# Side-chain choices in a minibinder for a Sphingomonas DUF2336 protein

The site on this DUF2336 domain-containing protein from Sphingomonas is largely helical and rich in leucine, isoleucine, methionine and aromatic side chains, with a few polar and charged groups among them. A binder has to shield that oily surface from water and match its contours without stranding a charge. The candidate here is a 69-residue minibinder that meets the site with two helices.

Target sequence: MDDTNGHEAGQDDTALRRARVQHLLQEAQSLLIEAGARSASVYLERAMACIDVDVADDPTQIAVAAAIMPGESALRRAMGGALTIVGTLLARNDIVALDEFGRLLALFGDVSAVEDPAMGSIIDGWSATIRHAAGEVERPMNA

Starting binder sequence: SKEERVRKEVDPVFDQMFALIDLQLDIANELIAANPTEALLRRKKSLQDFKKSVEKAKKLVHKIFKINT

Modelled complex:
Amino acid sequence: MDDTNGHEAGQDDTALRRARVQHLLQEAQSLLIEAGARSASVYLERAMACIDVDVADDPTQIAVAAAIMPGESALRRAMGGALTIVGTLLARNDIVALDEFGRLLALFGDVSAVEDPAMGSIIDGWSATIRHAAGEVERPMNA
Amino acid sequence: SKEERVRKEVDPVFDQMFALIDLQLDIANELIAANPTEALLRRKKSLQDFKKSVEKAKKLVHKIFKINT
């Protein structure tokens, strides 16, 4: 139980924290794979790679992560994809059409934006993704 | 019932979305505890906003179940 100067040994603290973070991410990935959430699992793998680079002192790894690292917009798109899956499940079971789900979500986003502009922006982005997907399904193809 | 069948498929998707966001929040909190930077604090706030937004979307889906089933 020797804890005389933990702050001076920042490399050991960083390595321990990185290992804990990696362990938590691996556990979450296993849960996503077990549940069949393949798209979310891919985005989690990207996040794991970004965490490794973010805590490294190597400038080259930082530059590579910046070029390929999923950011806030990638997470936002991933959640929109997951909601599109939800909407597709609802439509296949005749609960609500995919386009109508998108329109309801857009309305909810507009209402949310009154008191929380950040939430409104997030929800509006998701609704746009869903309505675009609905347009792809309903658009007639050239025979 | 159709509602129970569809809910069994939909609720796990939401549970996984929450698990991912909560995991990223746990990571952000650990990193903030080690070195609180403005960038980490902004990331935490963004993750909190995502979580609230998913909560609202789940509530909307459950309301749609009650109206249409």

Every structure described here, and every gain, loss or lack of effect, is estimated by computation and not measured. Each round makes one or two changes to the reference, meaning the best binder so far, and is compared with it.

1. With serine in place of Asp26 and leucine in place of Phe65, predicted binding is stronger than for the starting binder. On helix 1, Asp26 has no lasting partner, whereas serine rests against target Leu24. On helix 2, leucine keeps the phenylalanine's contacts with target Leu90 and Ile95. Shedding a charge near a nonpolar patch and trimming a rigid ring could each help, but their effects cannot be separated. Both changes enter the reference.

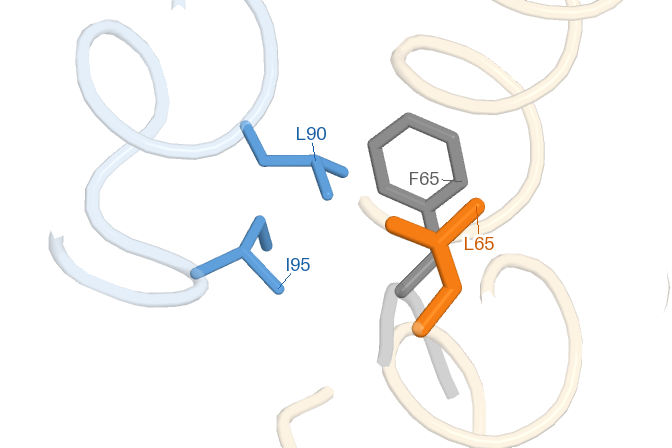
Leucine in place of binder Phe65 beside target Leu90 and Ile95, with the old side chain gray, the new one orange and target residues blue. These views use one predicted model apiece and draw its polar contacts as dashes; a bond that most other predictions lack is treated as absent in the text.

2. Valine in place of Leu20 leaves predicted binding about the same. This helix 1 leucine reaches target Ala28, Leu32, Leu75 and Met79, while the shorter valine meets only Met79. The extra reach apparently adds little, and the reference stays as it is.

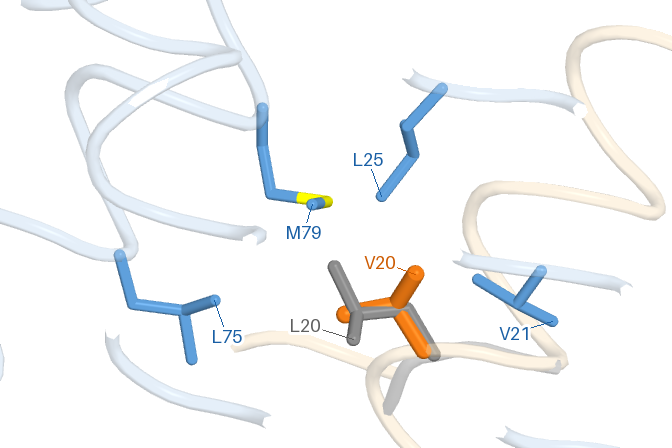
Valine in place of binder Leu20 near target Leu75 and Met79, with the old binder superimposed on the new pose.

3. Tyrosine in place of Phe14 makes predicted binding weaker. Either ring, projecting from helix 1, lies against target Leu83 and Val86, so these contacts do not explain the loss. One possibility is that the added hydroxyl gives up water without finding a hydrogen-bond partner among those hydrocarbons. Phenylalanine stays.

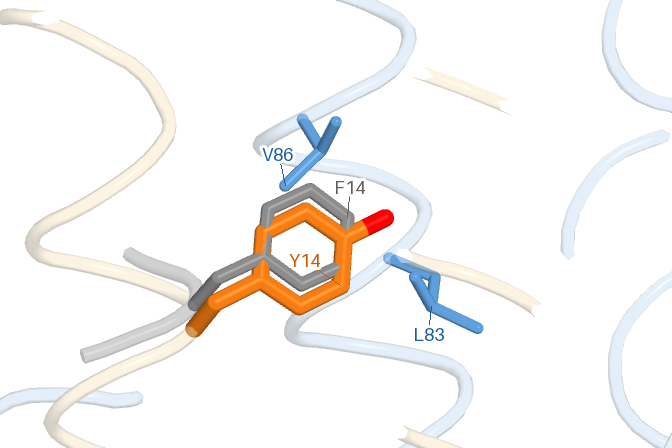
Tyrosine in place of binder Phe14, with target Leu83 and Val86.

4. With tryptophan in place of Leu65, predicted binding is weaker. Leucine touches both target Leu90 and Ile95, but tryptophan retains only Ile95. The large indole probably fits poorly where the target's helix gives way to a loop. A hydrogen bond regained between binder Asn68 and the backbone of target Ile95 does not make up the difference, and the change is dropped.

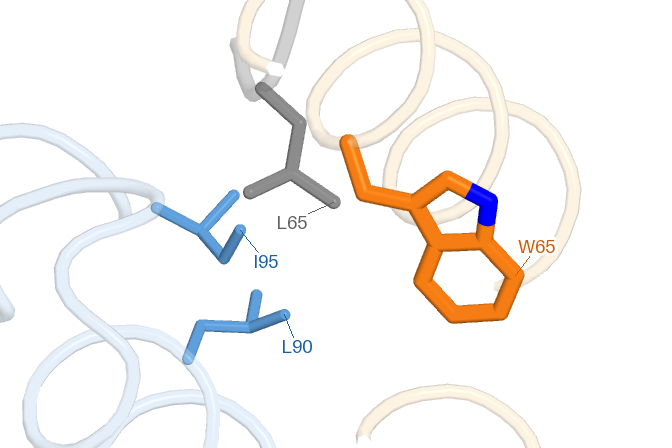
Tryptophan in place of binder Leu65, next to target Leu90 and Ile95.

5. Tyrosine in place of Ala34 has little effect on predicted binding. Alanine, at the far end of helix 1, only grazes target Arg17, while tyrosine forms a hydrogen bond to target Thr14. A peripheral hydrogen bond competes with water, which may be why it earns nothing here. The reference keeps alanine.

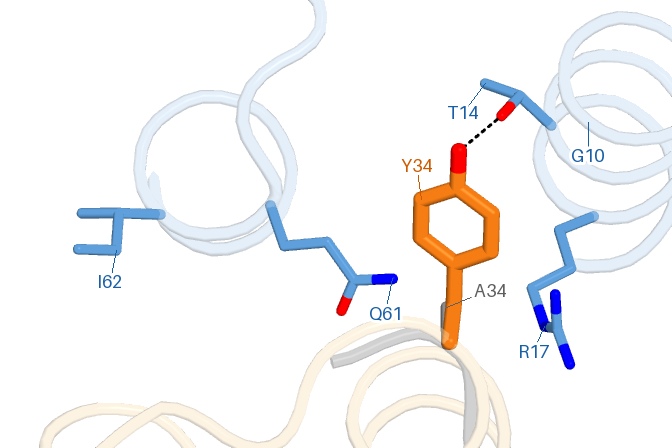
Tyrosine in place of binder Ala34, near target Thr14 and Arg17.

6. Aspartate in place of Leu31, together with arginine in place of Ile64, gives weaker predicted binding. On helix 1, aspartate loses the leucine's contacts with target Ile62 and Ala66. On helix 2, isoleucine nestles among target Val96, Phe101 and Leu104; arginine keeps only Leu104 and adds a salt bridge to target Glu100. Both changes trade nonpolar packing for charge, so either could be responsible. Neither is kept.

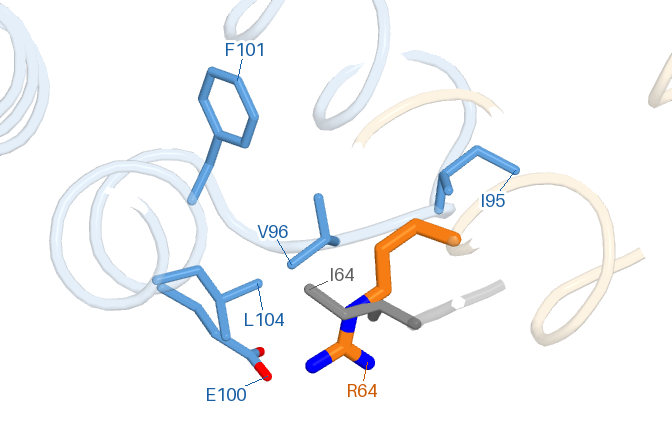
Arginine in place of binder Ile64, among target Val96, Glu100, Phe101 and Leu104.

7. With methionine in place of Val10 and tryptophan in place of Ile21, predicted binding is far weaker. Valine sits against target Val86 and Leu89, and methionine exchanges Leu89 for Leu90. Tryptophan keeps the isoleucine's contact with target Met79 and adds Leu75. Meanwhile binder Glu9 loses its hydrogen bond to target Asn93. The added bulk may disturb how helix 1 is seated, though neither change is tested alone. The pair is discarded.

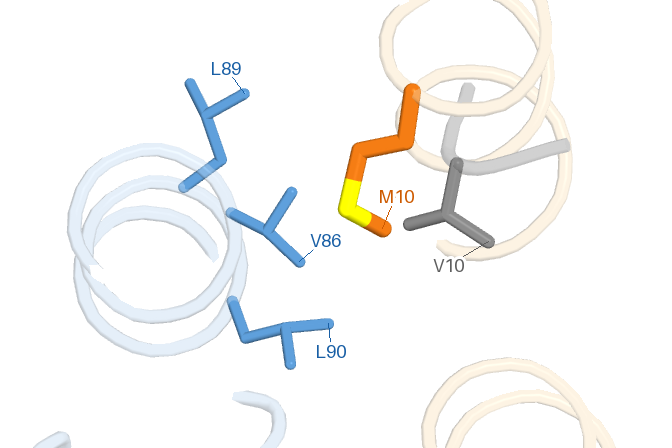
Methionine in place of binder Val10, with target Val86, Leu89 and Leu90.

8. Asparagine in place of Gln24 leaves predicted binding essentially unchanged. This helix 1 glutamine brushes target Ala28, Met69 and Pro70, and the shorter amide still skims the latter two. Such a loose association seems to make length unimportant, and glutamine remains.

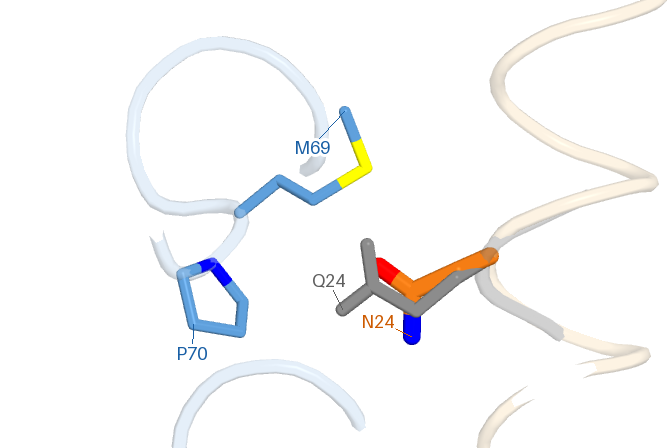
Asparagine in place of binder Gln24 near target Met69 and Pro70, with the old binder overlaid on the new pose.

9. Lysine in place of Leu23 and leucine in place of Arg43 together make predicted binding weaker. On helix 1, lysine gives up the leucine's packing against target Leu24 and Glu27. On helix 2, arginine hydrogen-bonds to the backbone of target Pro70 and touches Gly71, whereas leucine, whose side chain cannot donate such a bond, leans on target Ile68. Either loss might matter, and the reference takes neither change.

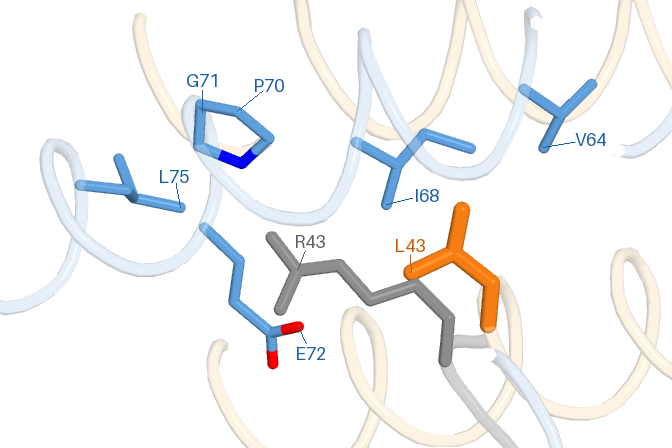
Leucine in place of binder Arg43, beside target Ile68, Pro70 and Gly71.

10. For isoleucine in place of Ser26 combined with tyrosine in place of Leu65, predicted binding is weaker. Binder position 26 switches from target Leu24 to Arg17. Tyrosine loses target Ile95 and makes only glancing contact with Leu90. A poor fit for aromatic rings at binder position 65 would agree with round 4, although the isoleucine may contribute too. Both are set aside.

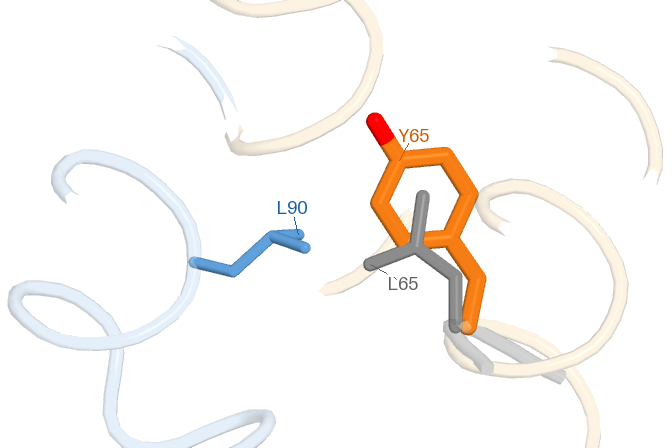
Tyrosine in place of binder Leu65 near target Leu90, with the old binder superimposed on the new pose.

11. With valine in place of Leu23, predicted binding holds about level. Valine preserves the contacts with target Leu24 and Glu27 and picks up Ala28, which binder Leu20 releases. This looks like a redistribution of similar packing, and the reference retains leucine.

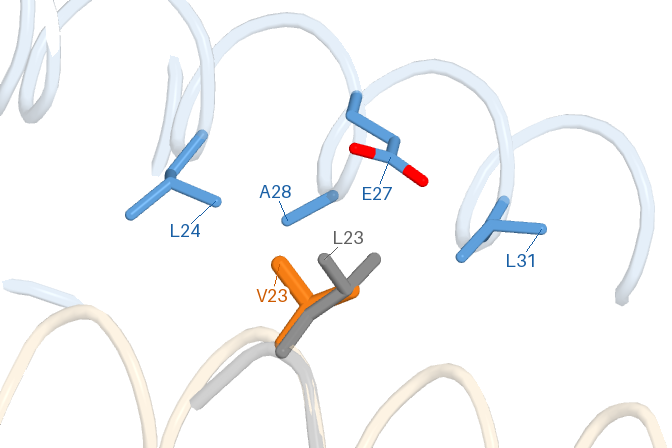
Valine in place of binder Leu23, with target Leu24, Glu27 and Ala28.

12. Valine in place of Ala57 makes predicted binding stronger. From helix 2, alanine reaches only target Leu83. Valine keeps that contact and extends to target Leu105, Ile123 and Trp126, although binder Leu60 lets go of Leu105. The added methyl groups probably fill a hydrophobic hollow that alanine leaves partly empty. Because the change is made alone, the gain can be assigned to it, and Val57 joins the reference.

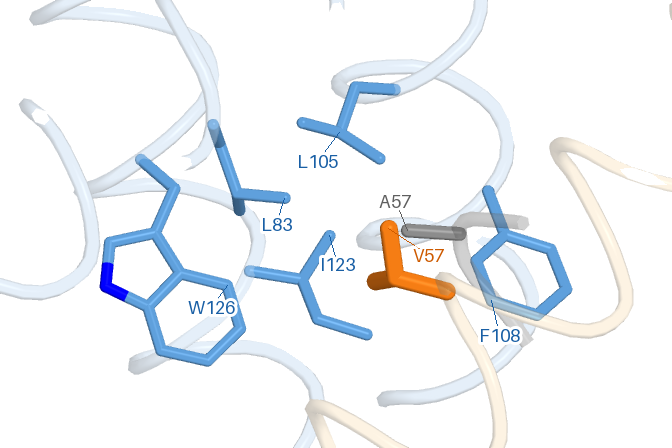
Valine in place of binder Ala57, among target Leu83, Leu105, Ile123 and Trp126.

13. Tyrosine in place of Met17 results in weaker predicted binding. Methionine, on helix 1, lies across target Met79, Ala82 and Leu83. Tyrosine trades Leu83 for Ala78, and binder Leu20 and Ile21 both lose touch with target Met79. A flexible chain may follow this surface more closely than a rigid ring with a polar tip, and methionine stays.

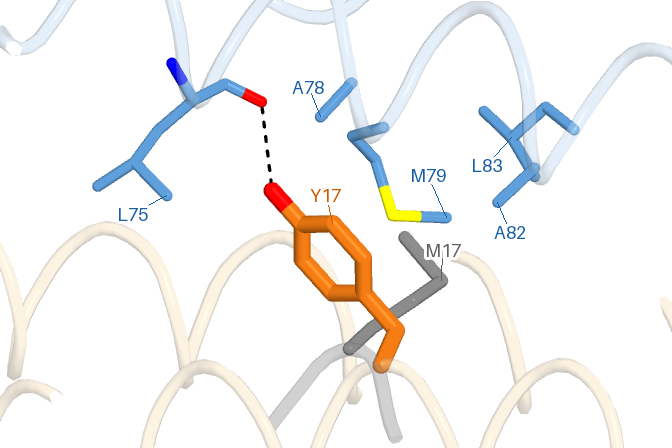
Tyrosine in place of binder Met17, with target Ala78, Met79, Ala82 and Leu83.

14. With isoleucine in place of Phe50, predicted binding is stronger. The helix 2 phenylalanine contacts target Glu72, Leu75, Arg76, Ile122 and Trp126, while isoleucine keeps just Arg76 and Trp126. Contacts alone do not account for the gain. Perhaps the smaller side chain lets the helix settle more comfortably against this partly charged patch. Ile50 is carried into the reference.

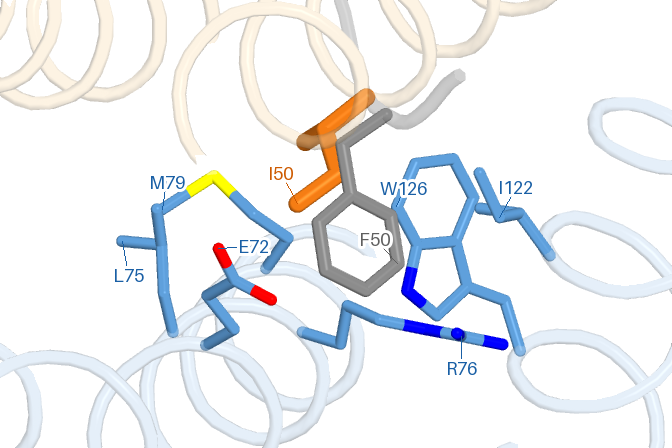
Isoleucine in place of binder Phe50, with target Glu72, Leu75, Arg76, Ile122 and Trp126.

15. Valine in place of Leu65 produces no clear shift in predicted binding. Leucine sits against target Leu90 and Ile95, which valine scarcely reaches. Since looser contact is tolerated, the trouble with tryptophan here is more plausibly its bulk or shape than the packing it loses. Leucine remains in the reference.

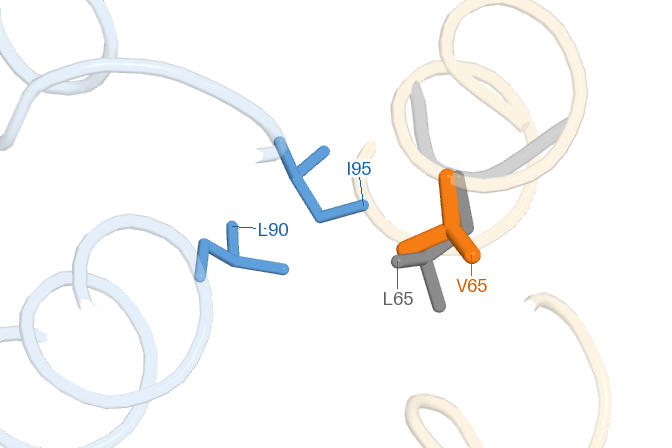
Valine in place of binder Leu65 beside target Leu90 and Ile95, with the old binder overlaid on the new pose.

16. With isoleucine in place of Leu20, predicted binding is much the same. In the current reference the leucine touches only target Leu75, and isoleucine meets Met79 instead. As in round 2, one aliphatic side chain seems to serve about as well as another, and the change is not adopted.

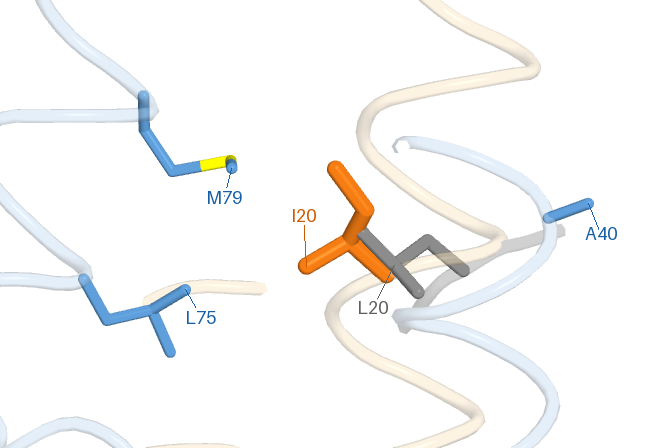
Isoleucine in place of binder Leu20, near target Leu75 and Met79.

17. Pairing valine in place of Leu20 with lysine in place of Leu23 leaves predicted binding about unchanged. Binder position 20 moves from target Leu75 to Met79. Binder Leu23 by now only brushes target Leu25, and lysine finds no stable partner. This tolerance hints that replacing binder Arg43 is the costly part of round 9, but the reference differs between the rounds, so the inference is tentative. Neither change is kept.

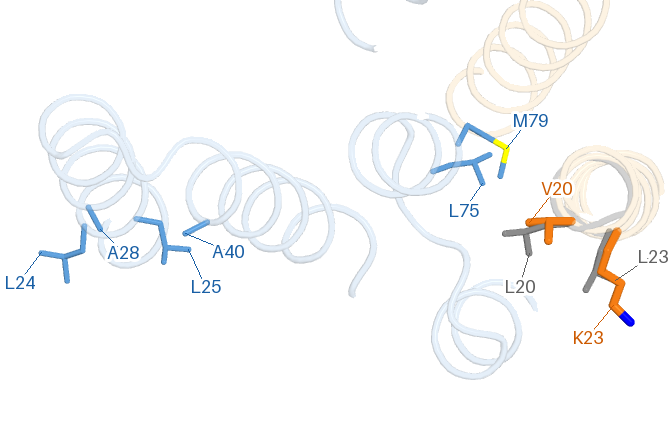
Valine in place of binder Leu20 and lysine in place of binder Leu23, near target Leu25, Leu75 and Met79.

18. Valine in place of Ile27 makes no appreciable difference to predicted binding. Neither side chain holds a persistent contact with the target from this part of helix 1, so removing a carbon presumably costs little. The reference stands.

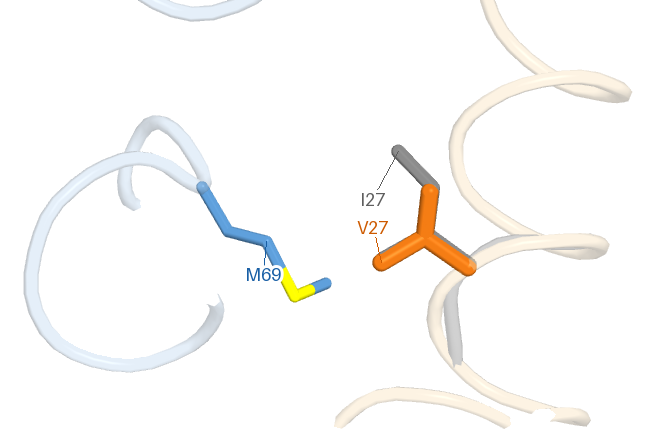
Valine in place of binder Ile27 near target Met69, with the old binder superimposed on the new pose.

The best design overall is the reference from round 14, which differs from the start by Ser26, Ile50, Val57 and Leu65. Its predicted binding is far stronger than that of the starting binder, and its interface is modelled with confidence.

Final binder sequence: SKEERVRKEVDPVFDQMFALIDLQLSIANELIAANPTEALLRRKKSLQDIKKSVEKVKKLVHKILKINT

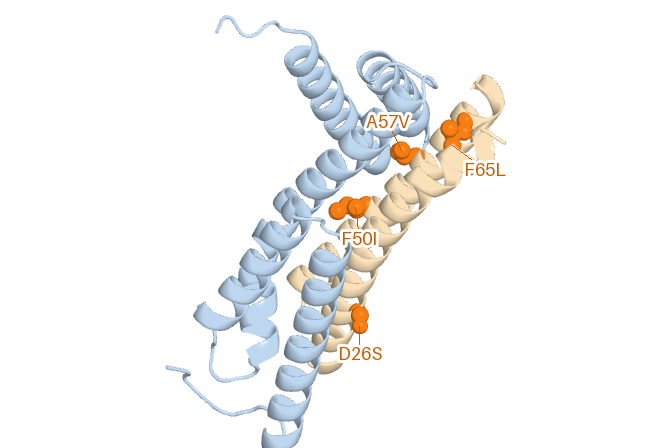
The whole final complex, with the target pale blue, the binder pale orange and the side chains that differ from the start as orange spheres.

Against this target, the predictions favor a hydrophobic face with carefully sized side chains. On binder helix 1, Val10, Val13, Phe14, Met17 and Ile21 cover the target stretch from Met79 to Leu89, with a plain phenyl ring preferred to tyrosine at 14 and flexible methionine preferred to it at 17. On helix 2, they favor compact branched residues at 50 and 57, beside target Trp126. Binder Val61 and Ile64 continue the nonpolar face toward target Phe101, and either leucine or valine suits position 65. At the edges, binder Lys2 and Glu9 hydrogen-bond to target Asn93, and binder Arg43, which bonds to the target backbone, is probably worth keeping. Binder positions 20, 23, 24, 27 and 34 accept the single changes tried without benefiting.

The predictions argue against large aromatics at binder position 65 and, on the evidence of paired changes only, against extra bulk at 10 and 21 or charges at 31 and 64. Fit appears to matter more than the sheer amount of contact, since predicted binding is stronger with a larger side chain at 57 and with a smaller one at 50.